Student: The target is a DUF4288 domain-containing protein from Streptomyces: MPSSEEDVTGAPYIAIVLMESSSDSAEYVPLYQEDIVLIHARDEDAARHAAEQRARRSESSFLNEDGQKITWRLKTIVDVQEAQDTDLTQDADLYSRHFRDYVAYEKFEPLLSGEEL

The starting binder is a nanobody: QVQLVESGGGSVQAGGSLRLSCAASGNTDGINILGWFRQAPGKEREGVAALHLGIKEKYYADSVKGRFTVSLDNAKNTVYLQMNSLKPEDTALYYCAAARSSRPPSAFSVDGMNYWGQGTQVTVSA

Folding the sequences together gives this model.
Amino acid sequence: MPSSEEDVTGAPYIAIVLMESSSDSAEYVPLYQEDIVLIHARDEDAARHAAEQRARRSESSFLNEDGQKITWRLKTIVDVQEAQDTDLTQDADLYSRHFRDYVAYEKFEPLLSGEEL
Amino acid sequence: QVQLVESGGGSVQAGGSLRLSCAASGNTDGINILGWFRQAPGKEREGVAALHLGIKEKYYADSVKGRFTVSLDNAKNTVYLQMNSLKPEDTALYYCAAARSSRPPSAFSVDGMNYWGQGTQVTVSA
């Protein structure tokens, strides 16, 4: 099958990537980072693999103010979906998910609960 | 656009202290990380210390553990690097940098930075 521009560049996927910070110190409270990432790949499995590799390349360690060594690592790839619309010069739908339990969602989402990090 | 202007560099004997300042101006609303990098002659630019503005955390390279402190004066939009117990190996051109990225791993990534100052020289003599 001859290569096309779509085959060469792949299709756009949105990956939801969760990163976790950790330390050997017992006092350290882990922090989590949720990234919404655009990945070009030939299919969903390839997009998931690419998202994992990108996340692992960004893993790092540094010291915090208390001298604790903080390590950021990939926790999980939460979801991967083909982007619904990638024309960013206009209003665009990129990603959708659905659920029924709003109370659980509100407890999870700090931006809705007013909790500070 | 964000402009970063460093000051406070100079020459000091080993064991001495210096305080670097970086004044940030322009449209700073989208900045999530402010940090300090350094580049010694013949070496790659490396991260030294950084502030994550959203989660209010400070990060340091192993090489400056316990000697350098980064801080921010929000009222003046100025980030500082307090450098104590300076060593000859701290000699370098020090850069202030800023990132729109909110990812903590970007704090020490040269490629993760969107804005750079011109640098201020720090020279530590034996």
């Amino acid at each position: 099958m001859p290569s096309s521009e779509e085959d060469v560049t792949g299709a756009p996927y949105i990956a939801i990537v969760l990163m976790e910070s950790s330390s050997d110190s017992a006092e350290y409270v882990p922090l989590y980072q949720e990234d919404i990432v655009l990945i070009h790949a030939r299919d969903e499995d390839a997009a998931r693999h690419a998202a994992e590799q990108r996340a692992r390349r960004s893993e790092s360690s540094f010291l915090n103010e208390d001298g604790q060594k903080i390590t950021w690592r990939l926790k999980t790839i939460v979801d991967v979906q083909e982007a619904q619309d990638t024309d960013l010069t206009q209003d665009a739908d990129l990603y959708s998910r659905h659920f029924r339990d709003y109370v659980a969602y509100e407890k999870f989402e700090p931006l809705l609960s007013g909790e500070e990090l | 656009q964000v402009q970063l202007v460093e000051s406070g560099g100079g020459s000091v004997q080993a064991g001495g202290s210096l305080r670097l300042s970086c004044a940030a101006s322009g449209n700073t609303d989208g900045i999530n990380i402010l940090g300090w990098f350094r580049q010694a002659p013949g070496k790659e630019r490396e991260g030294v210390a950084a502030l994550h503005l959203g989660i209010k955390e400070k990060y340091y390279a192993d090489s400056v553990k316990g000697r350098f402190t980064v801080s921010l004066d929000n009222a003046k939009n100025t980030v500082y690097l307090q450098m104590n117990s300076l060593k000859p190996e701290d000699t370098a051109l020090y850069y202030c940098a800023a990132a729109r990225s909110s990812r903590p791993p970007s704090a020490f990534s040269v490629d993760g930075m969107n804005y750079w100052g011109q640098g201020t020289q720090v020279t530590v003599s034996a």

How does it sit?

Tutor: All structures and binding effects here are computed, not measured. Numbering runs sequentially along each chain, without an antibody scheme.

In CDR3, Pro104 and Pro105 rest on target Trp72, Phe108 on target Phe62, and Arg103 on target Gln33 and Asp35. In CDR2, Ile55 meets target Leu31, Tyr59 meets target Phe62, and Lys58 forms a salt bridge with target Glu65. Framework Tyr60 pairs backbones with target Leu63.

Student: The first candidate is Pro104→Gly + Phe108→Tyr, at the contacts with target Trp72 and Phe62. What happens?

Tutor: It is predicted to bind much worse. No reliable pose emerges, so contacts cannot explain why.

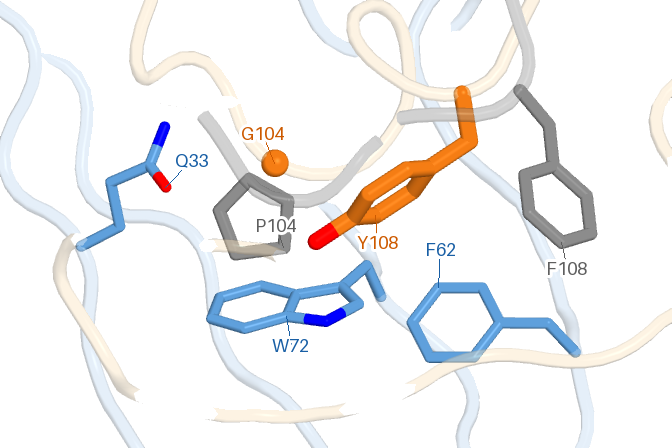
Pro104→Gly + Phe108→Tyr near target Phe62 and Trp72, with old side chains gray, new ones orange and target residues blue. Only one of the repeated predictions is pictured each time, with dashes for its possible hydrogen bonds; the text follows the consensus of the predictions, so the two can differ.

Student: And Arg103→Ser + Pro105→Ser? The arginine lies near target Arg54, the proline on target Trp72.

Tutor: The modelled interaction gets much stronger, making this the reference, the design we build on. Ser103 hydrogen-bonds to target Asp35, and Ser105 to target Gln33 and Ser60. These bonds and relief of charge repulsion may both help.

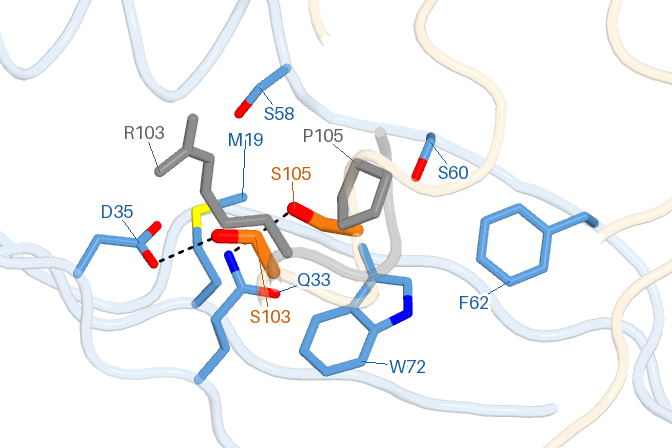
Arg103→Ser + Pro105→Ser near target Gln33, Asp35 and Ser60.

Student: What about Lys58→His + Phe108→Met, which touch target Glu65 and Phe62?

Tutor: Predicted binding is about unchanged, so the reference stays. Both keep their partners, and His58 adds a hydrogen bond, perhaps offsetting packing lost at binder Ser103 and Ala107.

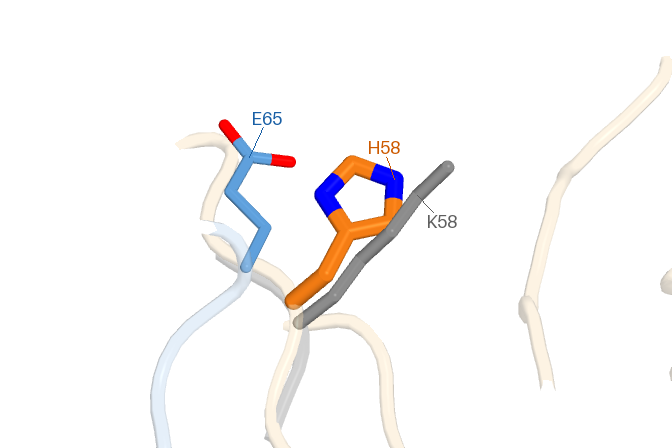
Lys58→His beside target Glu65.

Student: Ile55 now touches target Leu117, and Pro104 target Gln33 and Trp72. What does Ile55→Asp + Pro104→Ala do?

Tutor: It greatly weakens the modelled interaction. Asp55 only grazes target Leu31, Ala104 offers less surface, and binder Ser103 loses its contacts. A charge probably suits those leucines poorly.

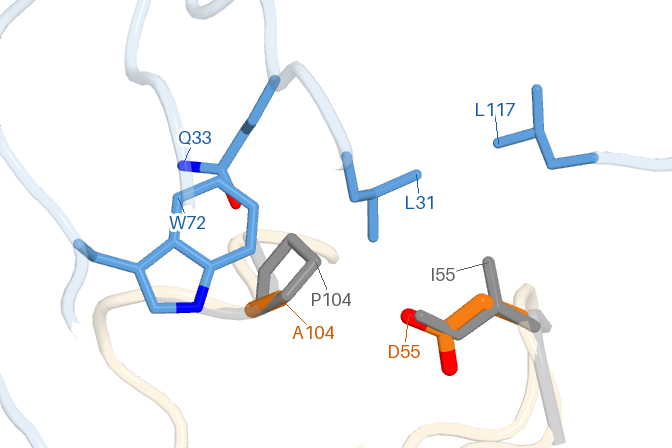
Ile55→Asp + Pro104→Ala near target Leu31, Trp72 and Leu117.

Student: And Tyr59→Leu + Pro104→Phe, where tyrosine meets target Phe62 and proline target Gln33 and Trp72?

Tutor: That is predicted to bind worse. Phe104 reaches target Leu31, Phe62 and Trp72, but binder Lys58 and Ser103 lose hydrogen bonds, which may outweigh the extra packing.

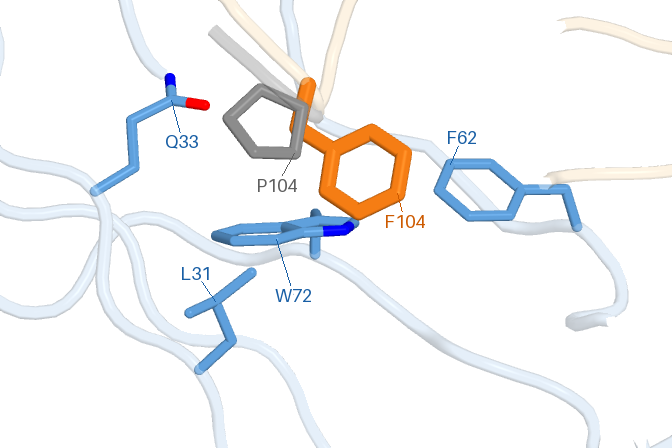
Pro104→Phe among target Leu31, Phe62 and Trp72.

Student: How about Ala99→Ser + Ser105→Pro? Ala99 has no lasting contact, while Ser105 bonds to target Gln33 and Ser60.

Tutor: The modelled interaction gets much weaker. Ser99 stays unengaged, and Pro105 keeps only target Trp72. Proline lacks both a hydroxyl and a backbone NH, so lost hydrogen bonds plausibly matter in this setting.

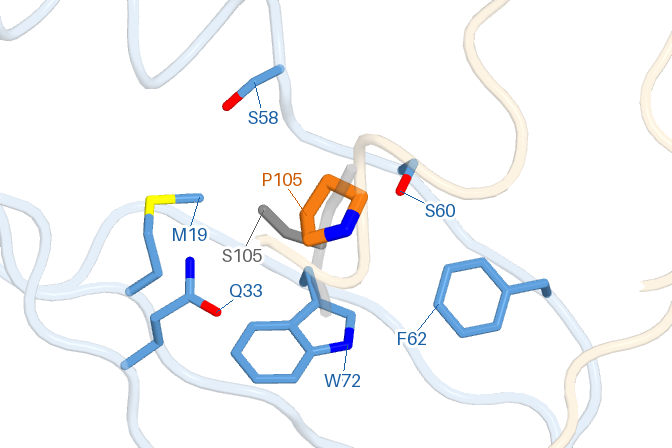
Ser105→Pro near target Gln33, Ser60 and Trp72.

Student: What of Tyr59→Arg + Ser105→Leu, at the contacts with target Phe62, Gln33 and Ser60?

Tutor: Predicted binding is much worse. Arg59 stays on target Phe62, and Leu105 lies against target Met19, Ser58 and Trp72, apparently a poor trade for serine's hydrogen bonds.

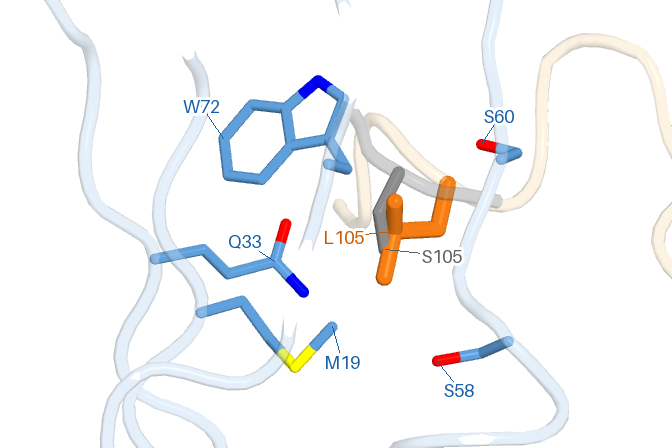
Ser105→Leu near target Met19, Ser58 and Trp72.

Student: Ser103→Asn + Ser105→Asp changes the serines bonded to target Asp35, Gln33 and Ser60. The result?

Tutor: A weaker modelled interaction. Both new residues contact target Ser58 instead, suggesting that polarity alone cannot preserve the original bonds.

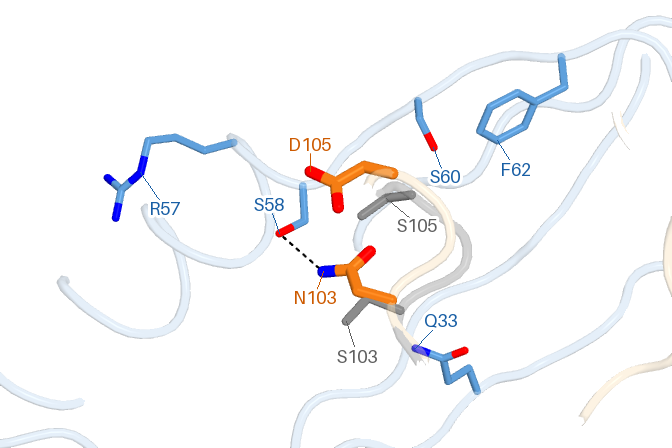
Ser103→Asn + Ser105→Asp near target Gln33 and Ser58, with the old binder overlaid on the new pose.

Student: And Tyr59→Ser + Ser105→Arg, again facing target Phe62, Gln33 and Ser60?

Tutor: This candidate is predicted to bind much worse. Arg105 forms a salt bridge with target Asp35 but approaches target Arg54, and binder Ser103 loses its contacts. Repulsion and the missing tyrosine ring could both contribute.

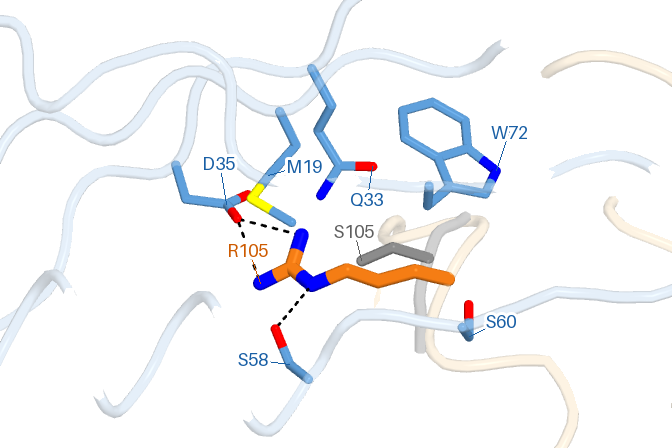
Ser105→Arg near target Asp35, Ser58 and Trp72.

Student: What about Ile55→Leu + Pro104→Val, at the contacts with target Leu117, Gln33 and Trp72?

Tutor: It is predicted to bind better and becomes the reference. Val104 nestles against target Phe62 and Trp72, with a backbone hydrogen bond to target Gln33. Leu55 merely brushes the target, so valine's fit is the likelier cause, though neither replacement appears alone.

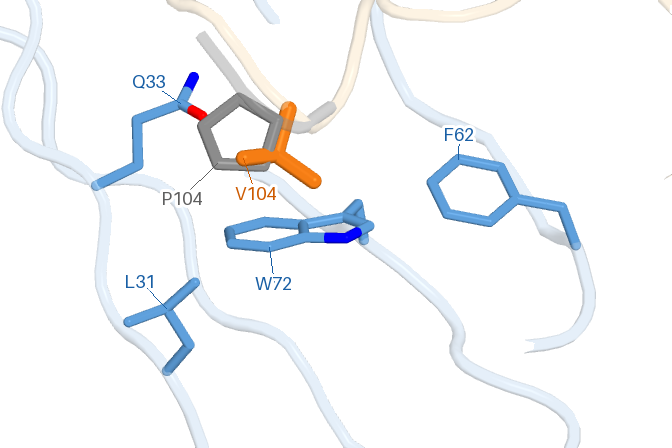
Pro104→Val near target Gln33, Phe62 and Trp72.

Student: Lys58 pairs backbones with target Glu65, and Ser105 still bonds to target Gln33 and Ser60. How does Lys58→Tyr + Ser105→His fare?

Tutor: The modelled interaction weakens. Tyr58 touches target Glu65 and His105 target Ser58, but those hydrogen bonds disappear, which probably explains the decline.

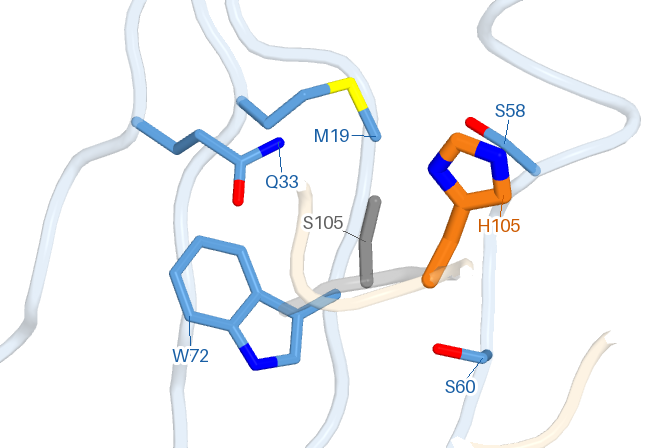
Ser105→His near target Gln33, Ser58 and Ser60.

Student: And Val104→Ile + Phe108→Val, where both old residues touch target Phe62?

Tutor: Predicted binding gets much worse. Both retain that contact, but binder Ser105 loses its bonds to target Gln33. More bulk at 104 and less at 108 may reseat the loop.

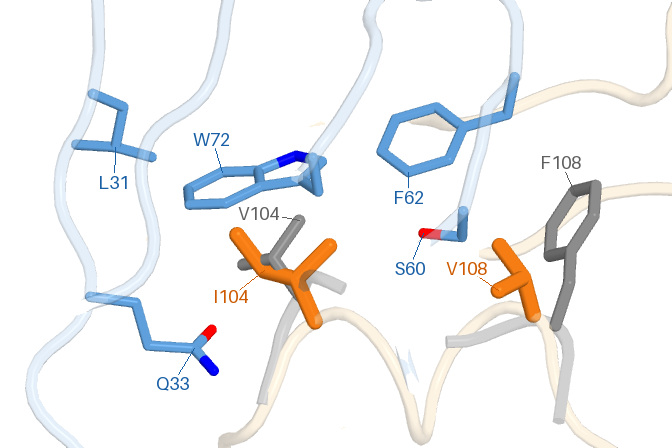
Val104→Ile + Phe108→Val near target Gln33, Phe62 and Trp72.

Student: What about Ser105→Pro + Ala107→Ile? The serine bonds to target Gln33 and Ser60, and the alanine now has no stable partner.

Tutor: The modelled interaction gets stronger, and both replacements enter the reference. Ile107 reaches target Phe62. Pro105 fits against target Met19, Gln33 and Trp72 and keeps the backbone bond to target Ser60. Proline makes more contacts than it did alongside Ala99→Ser, perhaps because Val104 and Ile107 position the loop differently.

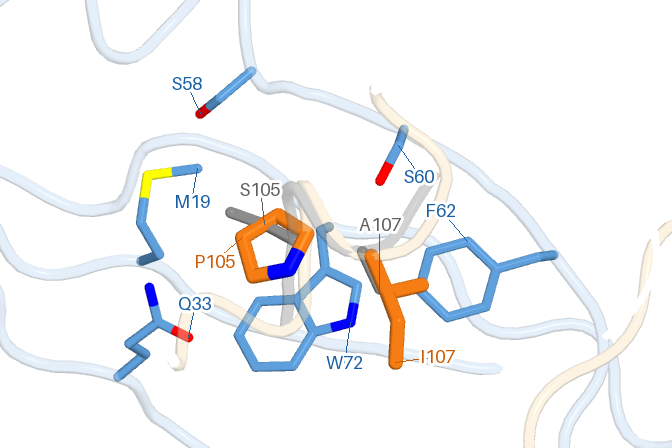
Ser105→Pro + Ala107→Ile near target Met19, Phe62 and Trp72.

Student: Tyr59→Glu + Phe108→Lys replaces two rings lying on target Phe62. What follows?

Tutor: A much weaker modelled interaction. The pose shifts, Lys108 finds no steady partner, and the framework loses its hold on target Leu63 and Lys69. Charges likely suit this aromatic patch badly.

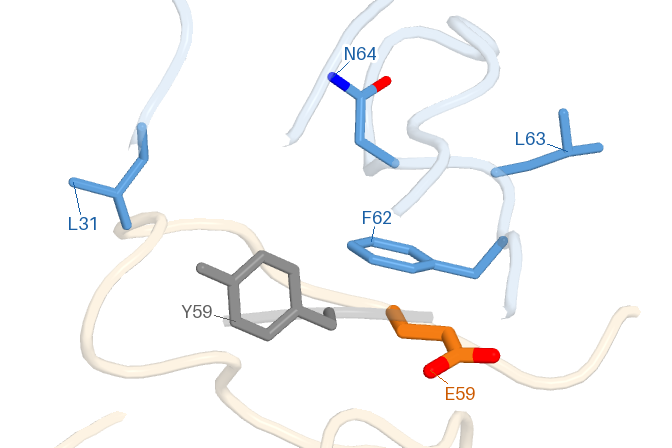
Tyr59→Glu near target Phe62, Leu63 and Asn64.

Student: And Val104→Leu + Ile107→Val, two other contacts with target Phe62?

Tutor: That is predicted to bind worse. Leu104 keeps target Trp72 but loses Phe62, which the smaller Val107 still touches. Shape seems to matter as well as hydrophobicity.

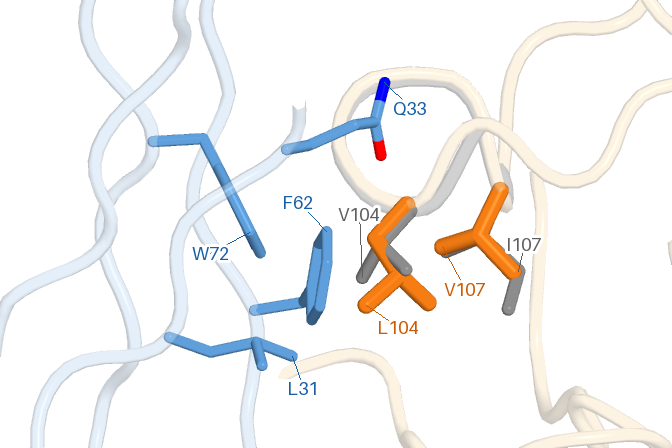
Val104→Leu + Ile107→Val near target Phe62 and Trp72.

Student: Ser103 now bonds to target Gln33, and Pro105 touches target Met19, Gln33 and Trp72. What does Ser103→Glu + Pro105→Ile do?

Tutor: The modelled interaction becomes far weaker. Ile105 preserves proline's contacts, while Glu103 sits near target Asp35, so repulsion between the acids is a plausible cause.

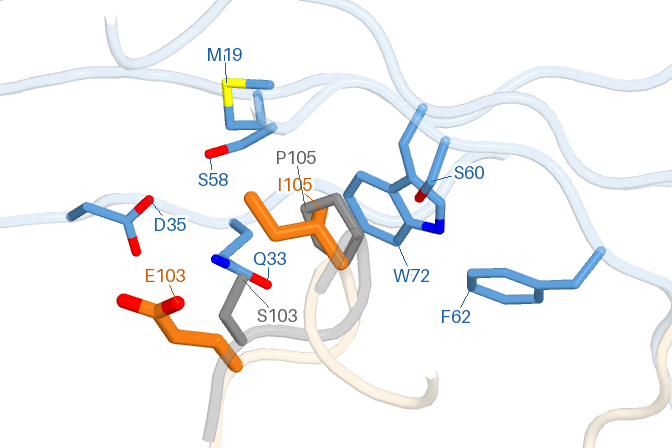
Ser103→Glu + Pro105→Ile near target Gln33, Asp35 and Trp72.

Student: How about Tyr59→Arg + Pro105→Leu? Tyrosine covers target Phe62 and Asn64, and proline adjoins target Trp72.

Tutor: It is predicted to bind much worse, with no dependable pose to show why.

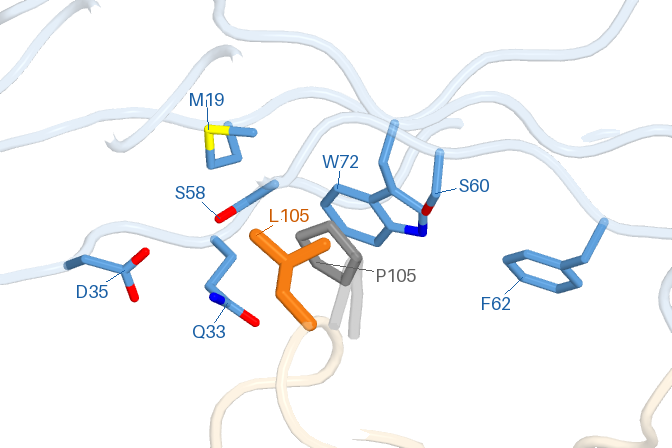
Pro105→Leu near target Met19, Gln33 and Trp72.

Student: And Tyr59→Lys + Pro105→Trp, at those same contacts?

Tutor: Predicted binding is again much worse, and the pose is too uncertain to read. Charge beside target Phe62 and crowding at binder position 105 are only guesses.

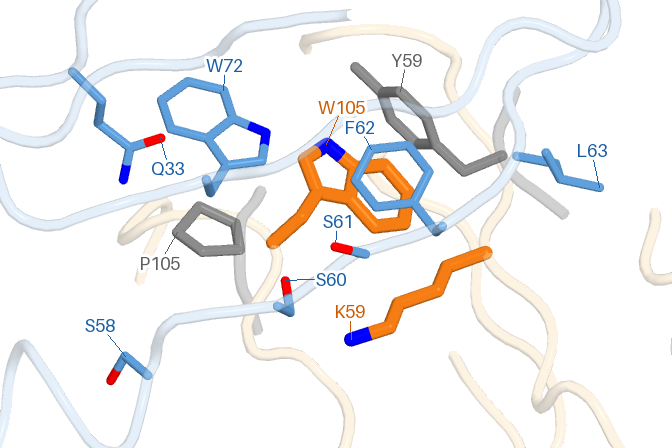
Tyr59→Lys + Pro105→Trp near target Ser60, Phe62 and Trp72.

Student: Which design comes out best?

Tutor: The one carrying Ile55→Leu + Arg103→Ser + Pro104→Val + Ala107→Ile, with position 105 back at proline. It is predicted, with a confident interface, to bind much better than the start: QVQLVESGGGSVQAGGSLRLSCAASGNTDGINILGWFRQAPGKEREGVAALHLGLKEKYYADSVKGRFTVSLDNAKNTVYLQMNSLKPEDTALYYCAAARSSSVPSIFSVDGMNYWGQGTQVTVSA

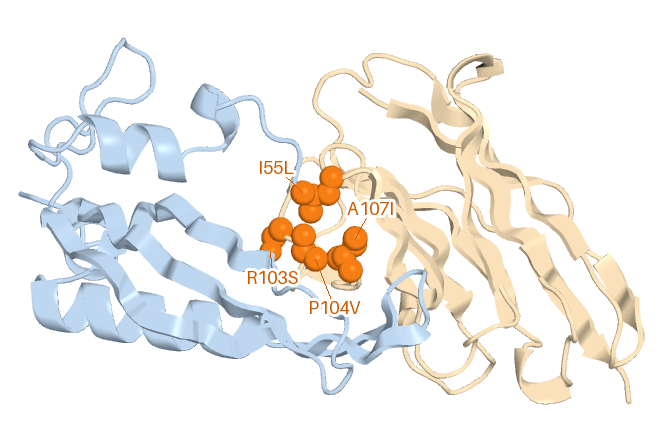
The final complex, with the target pale blue, the binder pale orange and side chains that differ from the start as orange spheres.

Student: So what does this target want from a binder?

Tutor: The predictions favor well-fitted hydrophobic cover for target Phe62 and Trp72: binder Tyr59, Val104, Pro105, Ile107 and Phe108, with methionine apparently tolerated at 108. At 105, serine or proline can serve, seemingly depending on the neighbors. Position 103 suits a small, neutral, polar residue, and 55 a hydrophobic one.

Around that core, the favored design keeps backbone bonds from binder Lys58, Tyr60, Val104 and Pro105 to target Glu65, Leu63, Gln33 and Ser60, respectively, plus a salt bridge from binder Asp62 to target Lys69.

The predictions disfavor charges at binder positions 55, 59, 103, 105 and 108, bulky residues at 105, and anything much smaller or larger than valine at 104. Because the replacements come in pairs, each single-position preference remains an inference.